# Fitting a minibinder to an Acinetobacter CdiI immunity protein

The residue that stood out at this site was a tryptophan, its broad indole ring carried on a loop next to a cysteine. It belonged to our target, a CdiI immunity protein domain-containing protein from Acinetobacter, and we approached it with a 65-residue minibinder. Nothing here was measured: every structure and every outcome was a computed prediction.

The target, possibly one domain of the full protein: MIKPTKIIVKTYSQRHITASAIHALAQRFNLLYDHFMQDWEYEVADPNRIDEFIDAYLSNELNEDEKFALMETILQSFEESSKTLDSDQQWNTILQLLEDNLDIHATTICYWACGNSAYTLCWRITPDLRKIKLRNHLKITPK

The starting binder: EFEFIFSLSPDESPEELKKKLEKFIEENKVSPKELPEIIREIRKVHPSEEFYDAFREIKFKYFIQ

Here is the predicted structure of the unmutated complex.
């Protein structure tokens, strides 16, 4: 006999990148901002600057909107890198930051988790993000 | 894979574009990693900020929800 399991859904309001966060990060990292860039946080990703981005995230100098935007850039930077994610210490640090700060990053986790799509149609970081989404029963409400 | 892009009109509204894109995604089973590339190509025809909400709504419907 299978016992019923209580599932606690964690529901978060959808978070969006803000212009203030873009301006602050662009100034901090000397990055180009062009008002035609729709996907700025992904376009400025740089696998060679992951150490610098993580250090800034951990500095306690960023507000929540800046942390939200910078995490998107970090994840895109890992996706573009040739790093083997399995057992990478920086990658494990990022996964911990995501799961420890669901109030900031739930939208990001759900985006990169790639719904229920087969992994061959998704990003190489998707399996780890999907594990966090499913483990925490995340749900996003549109804002 | 970018067949939808050849059907775009510079005169269409954000709501009409959204409906076309939804139909295209469903009919062609667009993968999540393909969608950003498709939106980037659409933006070359529709660079105006008036289309940004339509793109956000599509991303939410198909990838975040």

At the outset, the binder's third helix set Pro32 and Lys33 against the target's Trp123 and its neighbours, while Arg43 reached target Gln38. On the binder's fourth helix, Phe60 and Ile64 met a patch around target Ile140. Each round edited the best design so far, the baseline, and was compared with it.

## Round 1

Pro32→Lys + Arg43→Leu ranked worse, and the binder could no longer be placed reliably. Its Pro32 had rested against target Cys114, Ser117 and Trp123, and its Arg43 had hydrogen-bonded to target Gln38. A long, charged chain may have suited the first spot poorly, and leucine had no polar group for the second, but we could not separate the two effects.

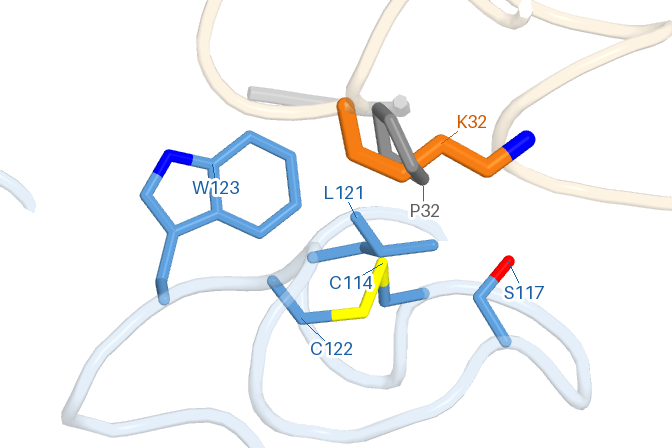
Pro32→Lys near target Cys114, Ser117 and Trp123, with the old side chain gray, the new one orange and the target's residues blue. Throughout, dashed lines are the polar contacts of just the one model drawn; some don't hold up in repeat predictions, and the text doesn't count them.

## Round 2

Arg43→Ile + Ile64→Thr was predicted to be harmful, and the binding position became uncertain. Isoleucine could not repeat the arginine's hydrogen bond to target Gln38. Threonine put a hydroxyl where the binder's Ile64 had touched target Tyr111 and Ile140, plausibly an awkward match for such greasy neighbours.

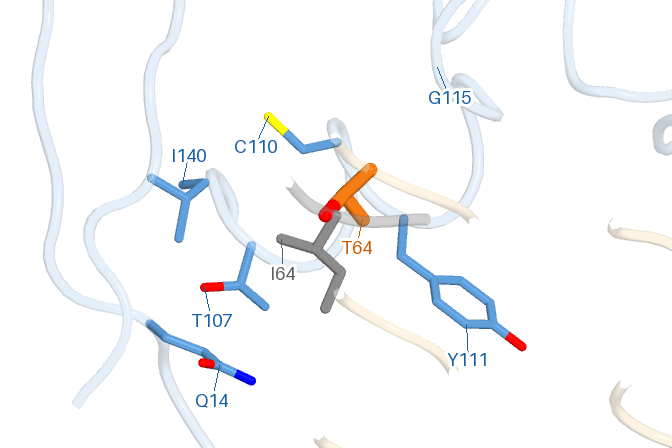
Ile64→Thr near target Cys110, Tyr111 and Ile140.

## Round 3

With Phe60→Val + Gln65→Met, the design ranked worse and gave no trustworthy complex. The binder's Phe60 had spread across target Gln14, Ile140, Thr141 and Pro142, whereas its terminal Gln65 only grazed target Lys133. Losing the large ring was the likelier cause, though it was not tested alone.

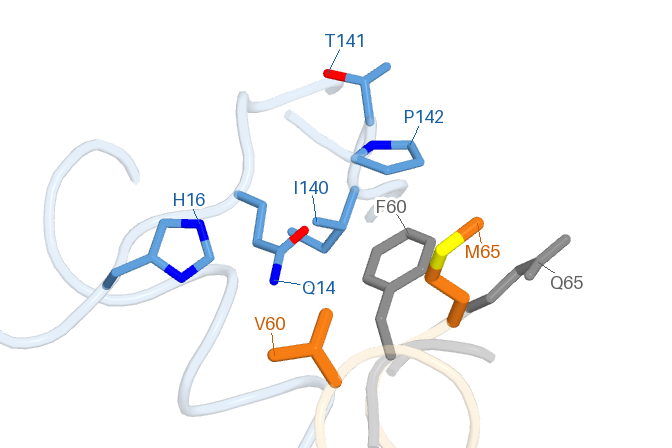
Phe60→Val + Gln65→Met, with target Gln14, Ile140, Thr141 and Pro142.

## Round 4

Tyr52→Met + Lys59→Met also ranked worse, leaving the binder's placement in doubt. Neither original residue, both on the binder's fourth helix, had held a steady contact with the target, so the contacts offered no explanation.

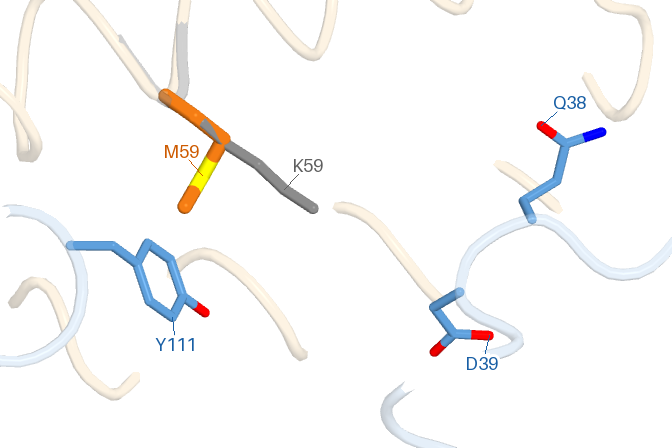
Lys59→Met near target Gln38, Asp39 and Tyr111.

## Round 5

Pro36→His ranked far better and became the baseline. The proline, in the binder's third helix, had merely brushed target Tyr111. Histidine nestled among target Tyr42, Tyr111, Trp112 and Trp123, and hydrogen-bonded to Gln76 and Tyr111.

An imidazole offers a flat face to aromatic rings and nitrogens to polar partners, and this pocket appeared to reward both. Removing a proline may also have steadied the helix. Nearby, the binder's Lys33 gained a backbone-to-backbone hydrogen bond with target Leu121.

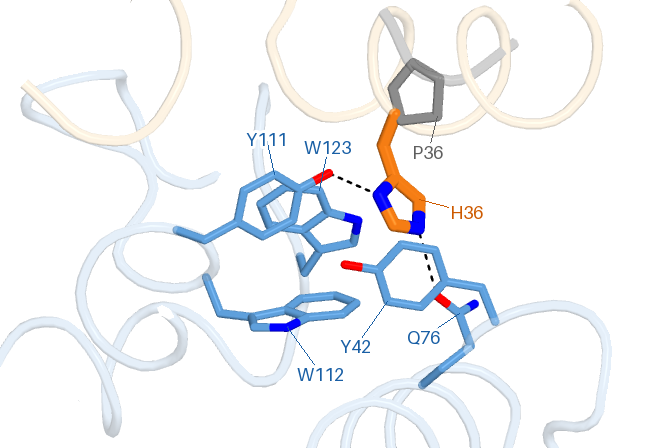
Pro36→His among target Tyr42, Gln76, Tyr111, Trp112 and Trp123.

## Round 6

Arg40→His + Phe63→Leu was predicted to be harmless, but brought no gain and was not kept. The binder's Arg40 had leaned on target Tyr42 and formed a salt bridge with Glu43; histidine touched Glu43 and hydrogen-bonded to target Asp39 instead. On the fourth helix, Leu63 kept the phenylalanine's contact with target Tyr111 but lost Trp123. A level result could have hidden opposing effects.

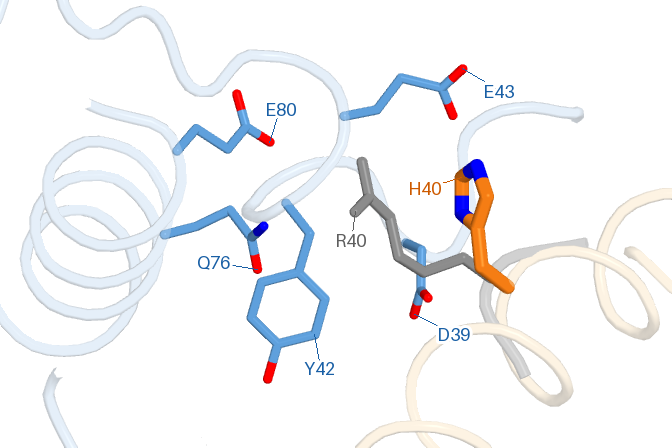
Arg40→His near target Asp39, Tyr42 and Glu43.

## Round 7

Ser48→Gly ranked far worse. Neither side of the swap had a steady target contact in this binder loop, and the distant loss of packing between binder Pro32 and target Ser117 hardly explained so large a drop. Glycine's flexibility might have mattered in this particular sequence.

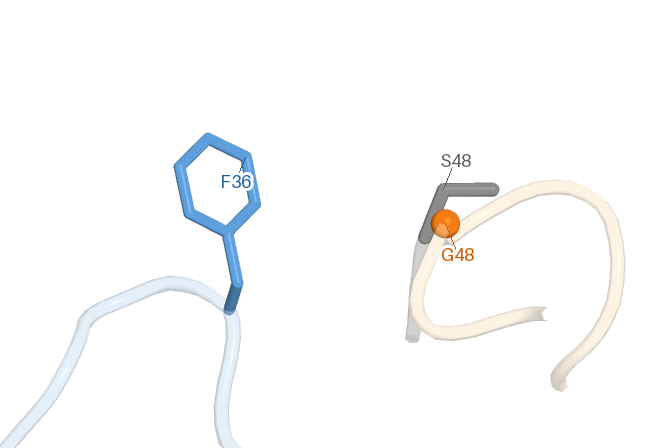
Ser48→Gly near target Phe36.

## Round 8

The pair Ser48→Met + Lys59→Tyr was predicted to be very harmful. Methionine only skimmed target Gln38. The binder's Lys59 had by now been touching target Tyr111, and tyrosine added a hydrogen bond to that residue's backbone, plus packing on Trp123.

However, the binder's Phe63 lost both of those aromatic partners, and its Tyr52 lost a hydrogen bond to target Gln38. The new ring may have displaced its neighbour, a reminder that new contacts can come at the expense of existing ones.

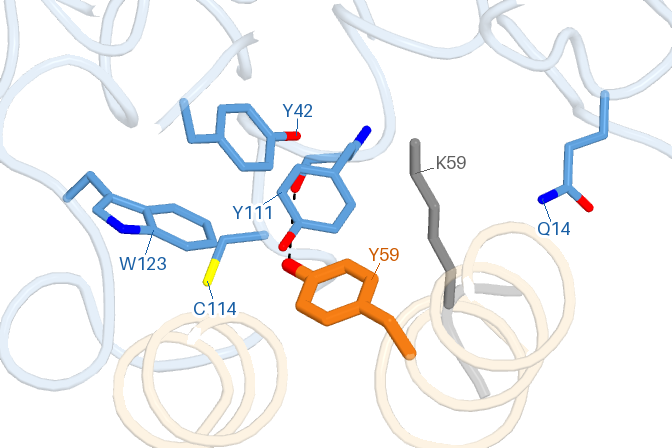
Lys59→Tyr near target Tyr42, Tyr111 and Trp123.

## Round 9

After Lys33→Glu + Phe63→Tyr, the design ranked far worse, with no dependable docking arrangement. The binder's Lys33 had touched target Cys122 and bonded to Leu121 through the backbone, which glutamate could in principle also do. Its Phe63 had lain against target Tyr111 and Trp123. Either the charge reversal or the added hydroxyl could have been responsible.

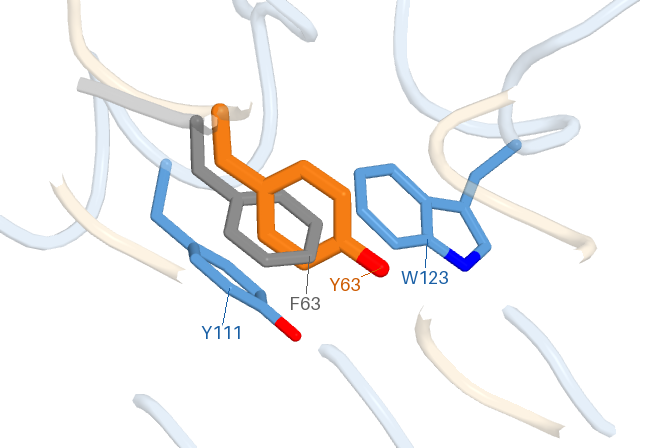
Phe63→Tyr beside target Tyr111 and Trp123.

## Round 10

Arg40→His, this time alone, ranked worse. Histidine barely reached target Asp39 and Glu43, giving up the arginine's salt bridge and its packing on target Tyr42. The binder's His36 also lost its hydrogen bond to target Gln76. A long, positive side chain seemed to suit this acidic edge, and Leu63 may have offset the cost in round 6.

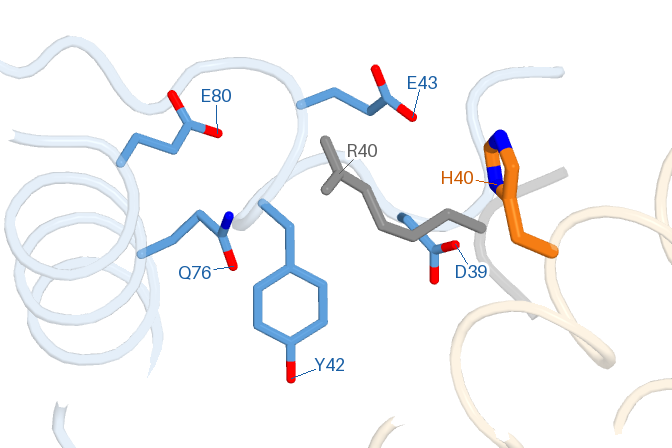
Arg40→His with target Asp39, Tyr42, Glu43 and Gln76.

## Round 11

Pro32→Ala was predicted to be harmful. Alanine kept the proline's contact with target Cys114 and exchanged Ser117 for Trp123. One turn along, the binder's His36 stopped packing on target Tyr111 and Trp112. Proline often fits well at the start of a helix, and its rigidity may have helped position what followed.

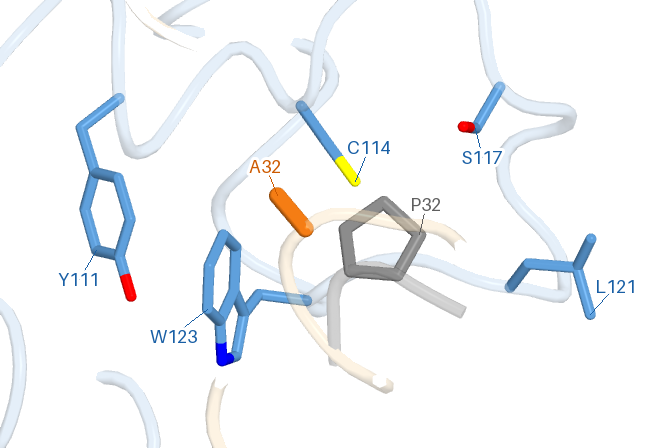
Pro32→Ala near target Cys114, Ser117 and Trp123.

## Round 12

Arg40→His + Arg43→Lys ranked worse. His40 hydrogen-bonded to target Glu43 in place of the salt bridge, and no longer touched Tyr42. Lys43 rested on target Gln38, without the arginine's salt bridge to Asp39. The binder's His36 again lost some aromatic packing. Since His40 had ranked worse alone, the lysine's share was unclear.

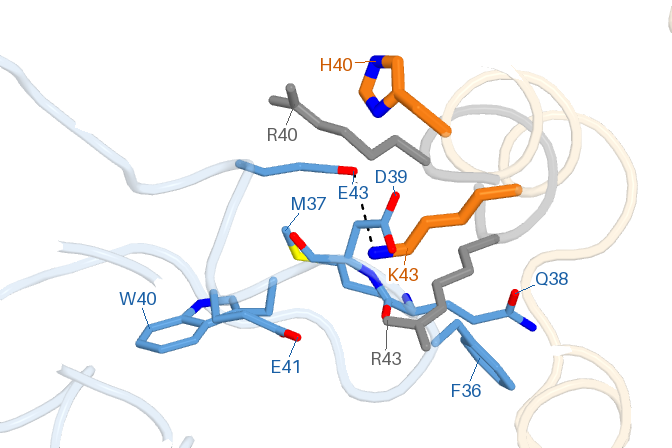
Arg40→His + Arg43→Lys near target Gln38, Asp39 and Glu43.

## Round 13

For Lys44→Glu + Phe60→Tyr, the prediction was a large change for the worse. Binder position 44, on the third helix, made no steady target contact either way. Tyr60 retained target Gln14 but lost the phenylalanine's packing on Ile140 and Pro142. That nonpolar surface may have had no place for a hydroxyl, although the charge reversal could also have contributed.

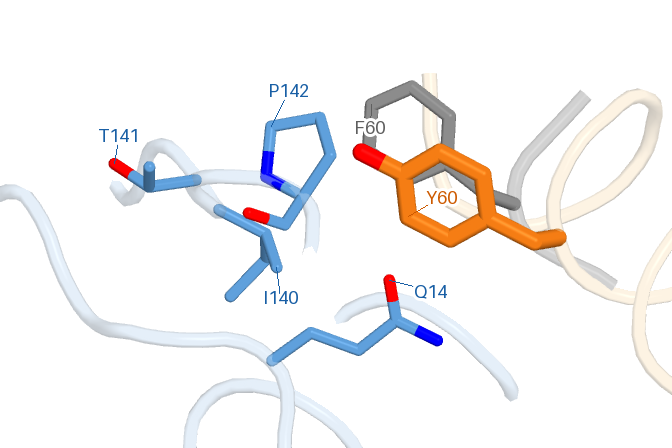
Phe60→Tyr with target Gln14, Ile140, Thr141 and Pro142.

## Round 14

Ser48→Gly + Tyr52→Leu ranked better, and both edits were carried forward. Binder position 48 still had no steady contact. Tyr52 had packed against and hydrogen-bonded to target Gln38, which leucine scarcely touched, so the contacts did not explain the gain.

The same glycine had been very harmful alone. Leucine therefore seemed to make the difference in this pairing, perhaps by changing how the binder's loop and fourth helix settled together.

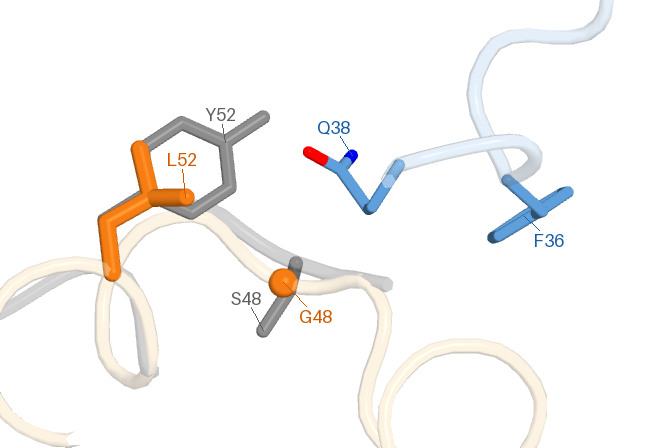
Tyr52→Leu + Ser48→Gly near target Phe36 and Gln38.

## Round 15

Ile39→Phe + Ile64→Val was predicted to be helpful and became the baseline. On the binder's third helix, Ile39 had grazed target Asp39, and phenylalanine made only glancing contact with Asp39 and Gln38. The smaller, still nonpolar Val64 kept target Tyr111 and Ile140 while trading Gln14 for Cys110.

Meanwhile, the binder's Arg43 gained a salt bridge to target Asp34 and a hydrogen bond to the backbone of Phe36, and its Lys33 lost the backbone bond to target Leu121. The binder may have reseated slightly, but neither edit could be credited alone.

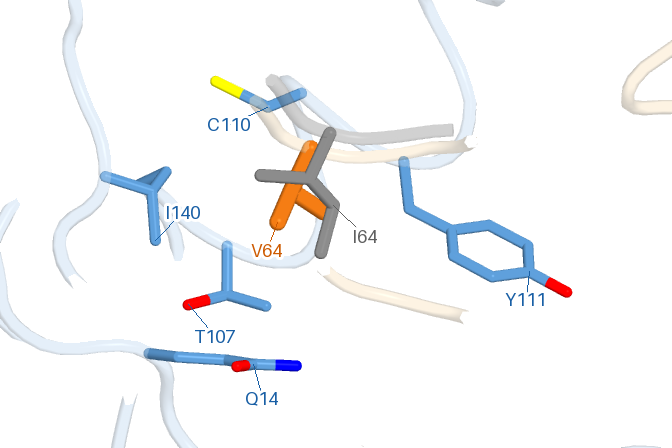
Ile64→Val near target Gln14, Cys110, Tyr111 and Ile140.

## Round 16

Arg43→Val + Gln65→Glu ranked about the same, so the baseline stood. Valine packed on target Gln38 and Asp39, giving up the arginine's salt bridge to Asp34 and its hydrogen bonds to the target backbone. Glu65 lost a faint contact with target Lys133. Those polar bonds were apparently dispensable in this combination, perhaps because water competes well for exposed partners.

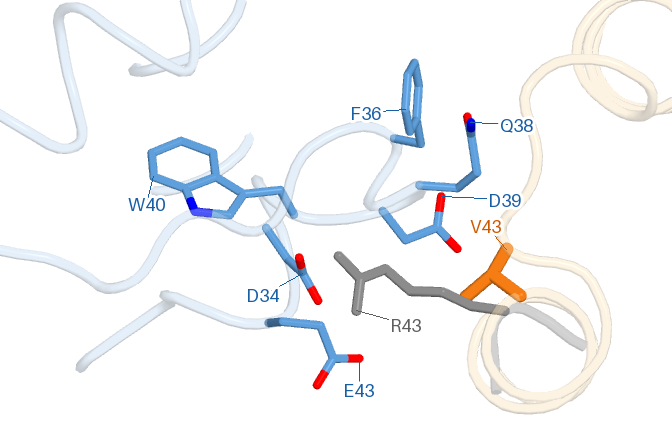
Arg43→Val near target Asp34, Phe36, Gln38 and Asp39.

## Round 17

Arg43→Lys + Pro47→Val ranked worse. Lysine formed a salt bridge with target Asp39 rather than Asp34, while the binder's Lys59 lost its own bridge to Asp39. In the binder's loop, valine touched target Phe36 just as proline had. Competition between the lysines, or a less rigid loop, might have accounted for the decline.

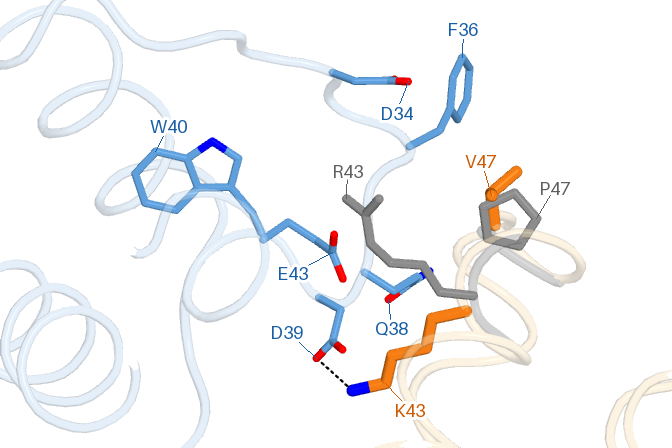
Arg43→Lys + Pro47→Val near target Asp34, Phe36 and Asp39.

## Round 18

On this later baseline, Pro32→Ala ranked far worse. Alanine again kept target Cys114 and added Trp123, while the binder's Arg43 lost its bonds to target Asp34 and Phe36. Similar losses had been tolerated in round 16, so they were an incomplete explanation. Both alanine results suggested that proline mattered for backbone shape more than for contact.

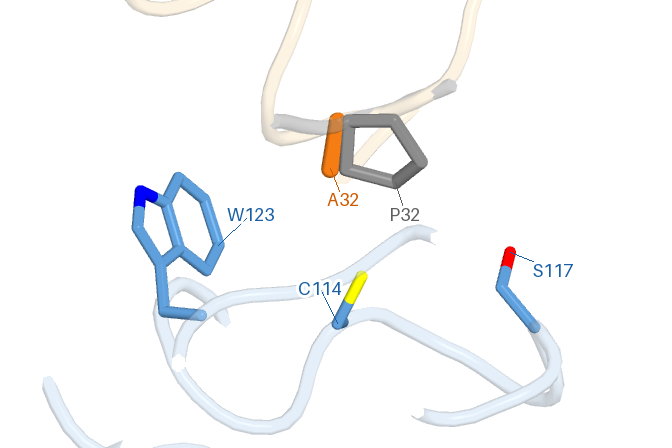
Pro32→Ala beside target Cys114, Ser117 and Trp123.

## The resulting design

The best design came from round 15 and carried Pro36→His + Ile39→Phe + Ser48→Gly + Tyr52→Leu + Ile64→Val. It ranked far better than the start, and its interface was predicted with confidence.

Its sequence: EFEFIFSLSPDESPEELKKKLEKFIEENKVSPKELHEIFREIRKVHPGEEFLDAFREIKFKYFVQ

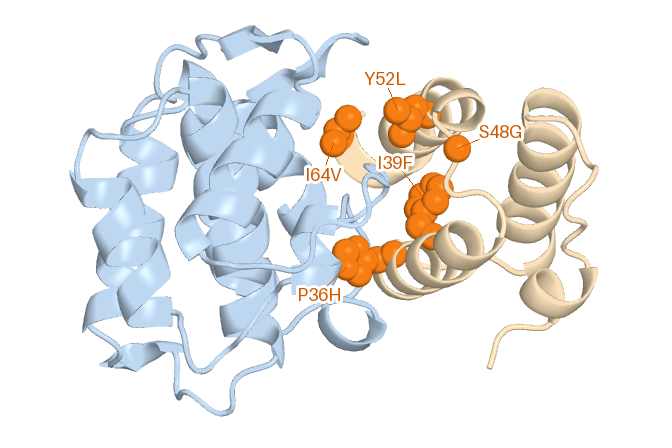
The whole final complex, with the target pale blue, the binder pale orange and the side chains that differ from the start as orange spheres.

## What this target wants from a binder

Above all, the predictions favored histidine at binder position 36, where a ring able to hydrogen-bond met target Tyr42, Gln76, Tyr111, Trp112 and Trp123. On the same helix, they favored a rigid proline at 32, against target Cys114, and arginine at 40, paired with target Glu43. Alanine at 32 and histidine at 40 each ranked worse alone.

On the binder's fourth helix, the predictions leaned toward nonpolar side chains: phenylalanine at 60 for target Ile140 and Pro142, phenylalanine or possibly leucine at 63 for Tyr111, and valine or isoleucine at 64. Designs with a hydroxyl at any of these positions ranked lower, as did those with valine at 60, tyrosine at 59 or glutamate at 33, though each came with a second edit.

Around the target's Asp34 to Asp39 loop, the preferences depended on context. Binder position 43 tolerated valine in one pairing, while both designs with lysine there ranked worse. Phe39 was favored together with Val64, and Gly48 only together with Leu52, so the predictions supported keeping those edits as pairs.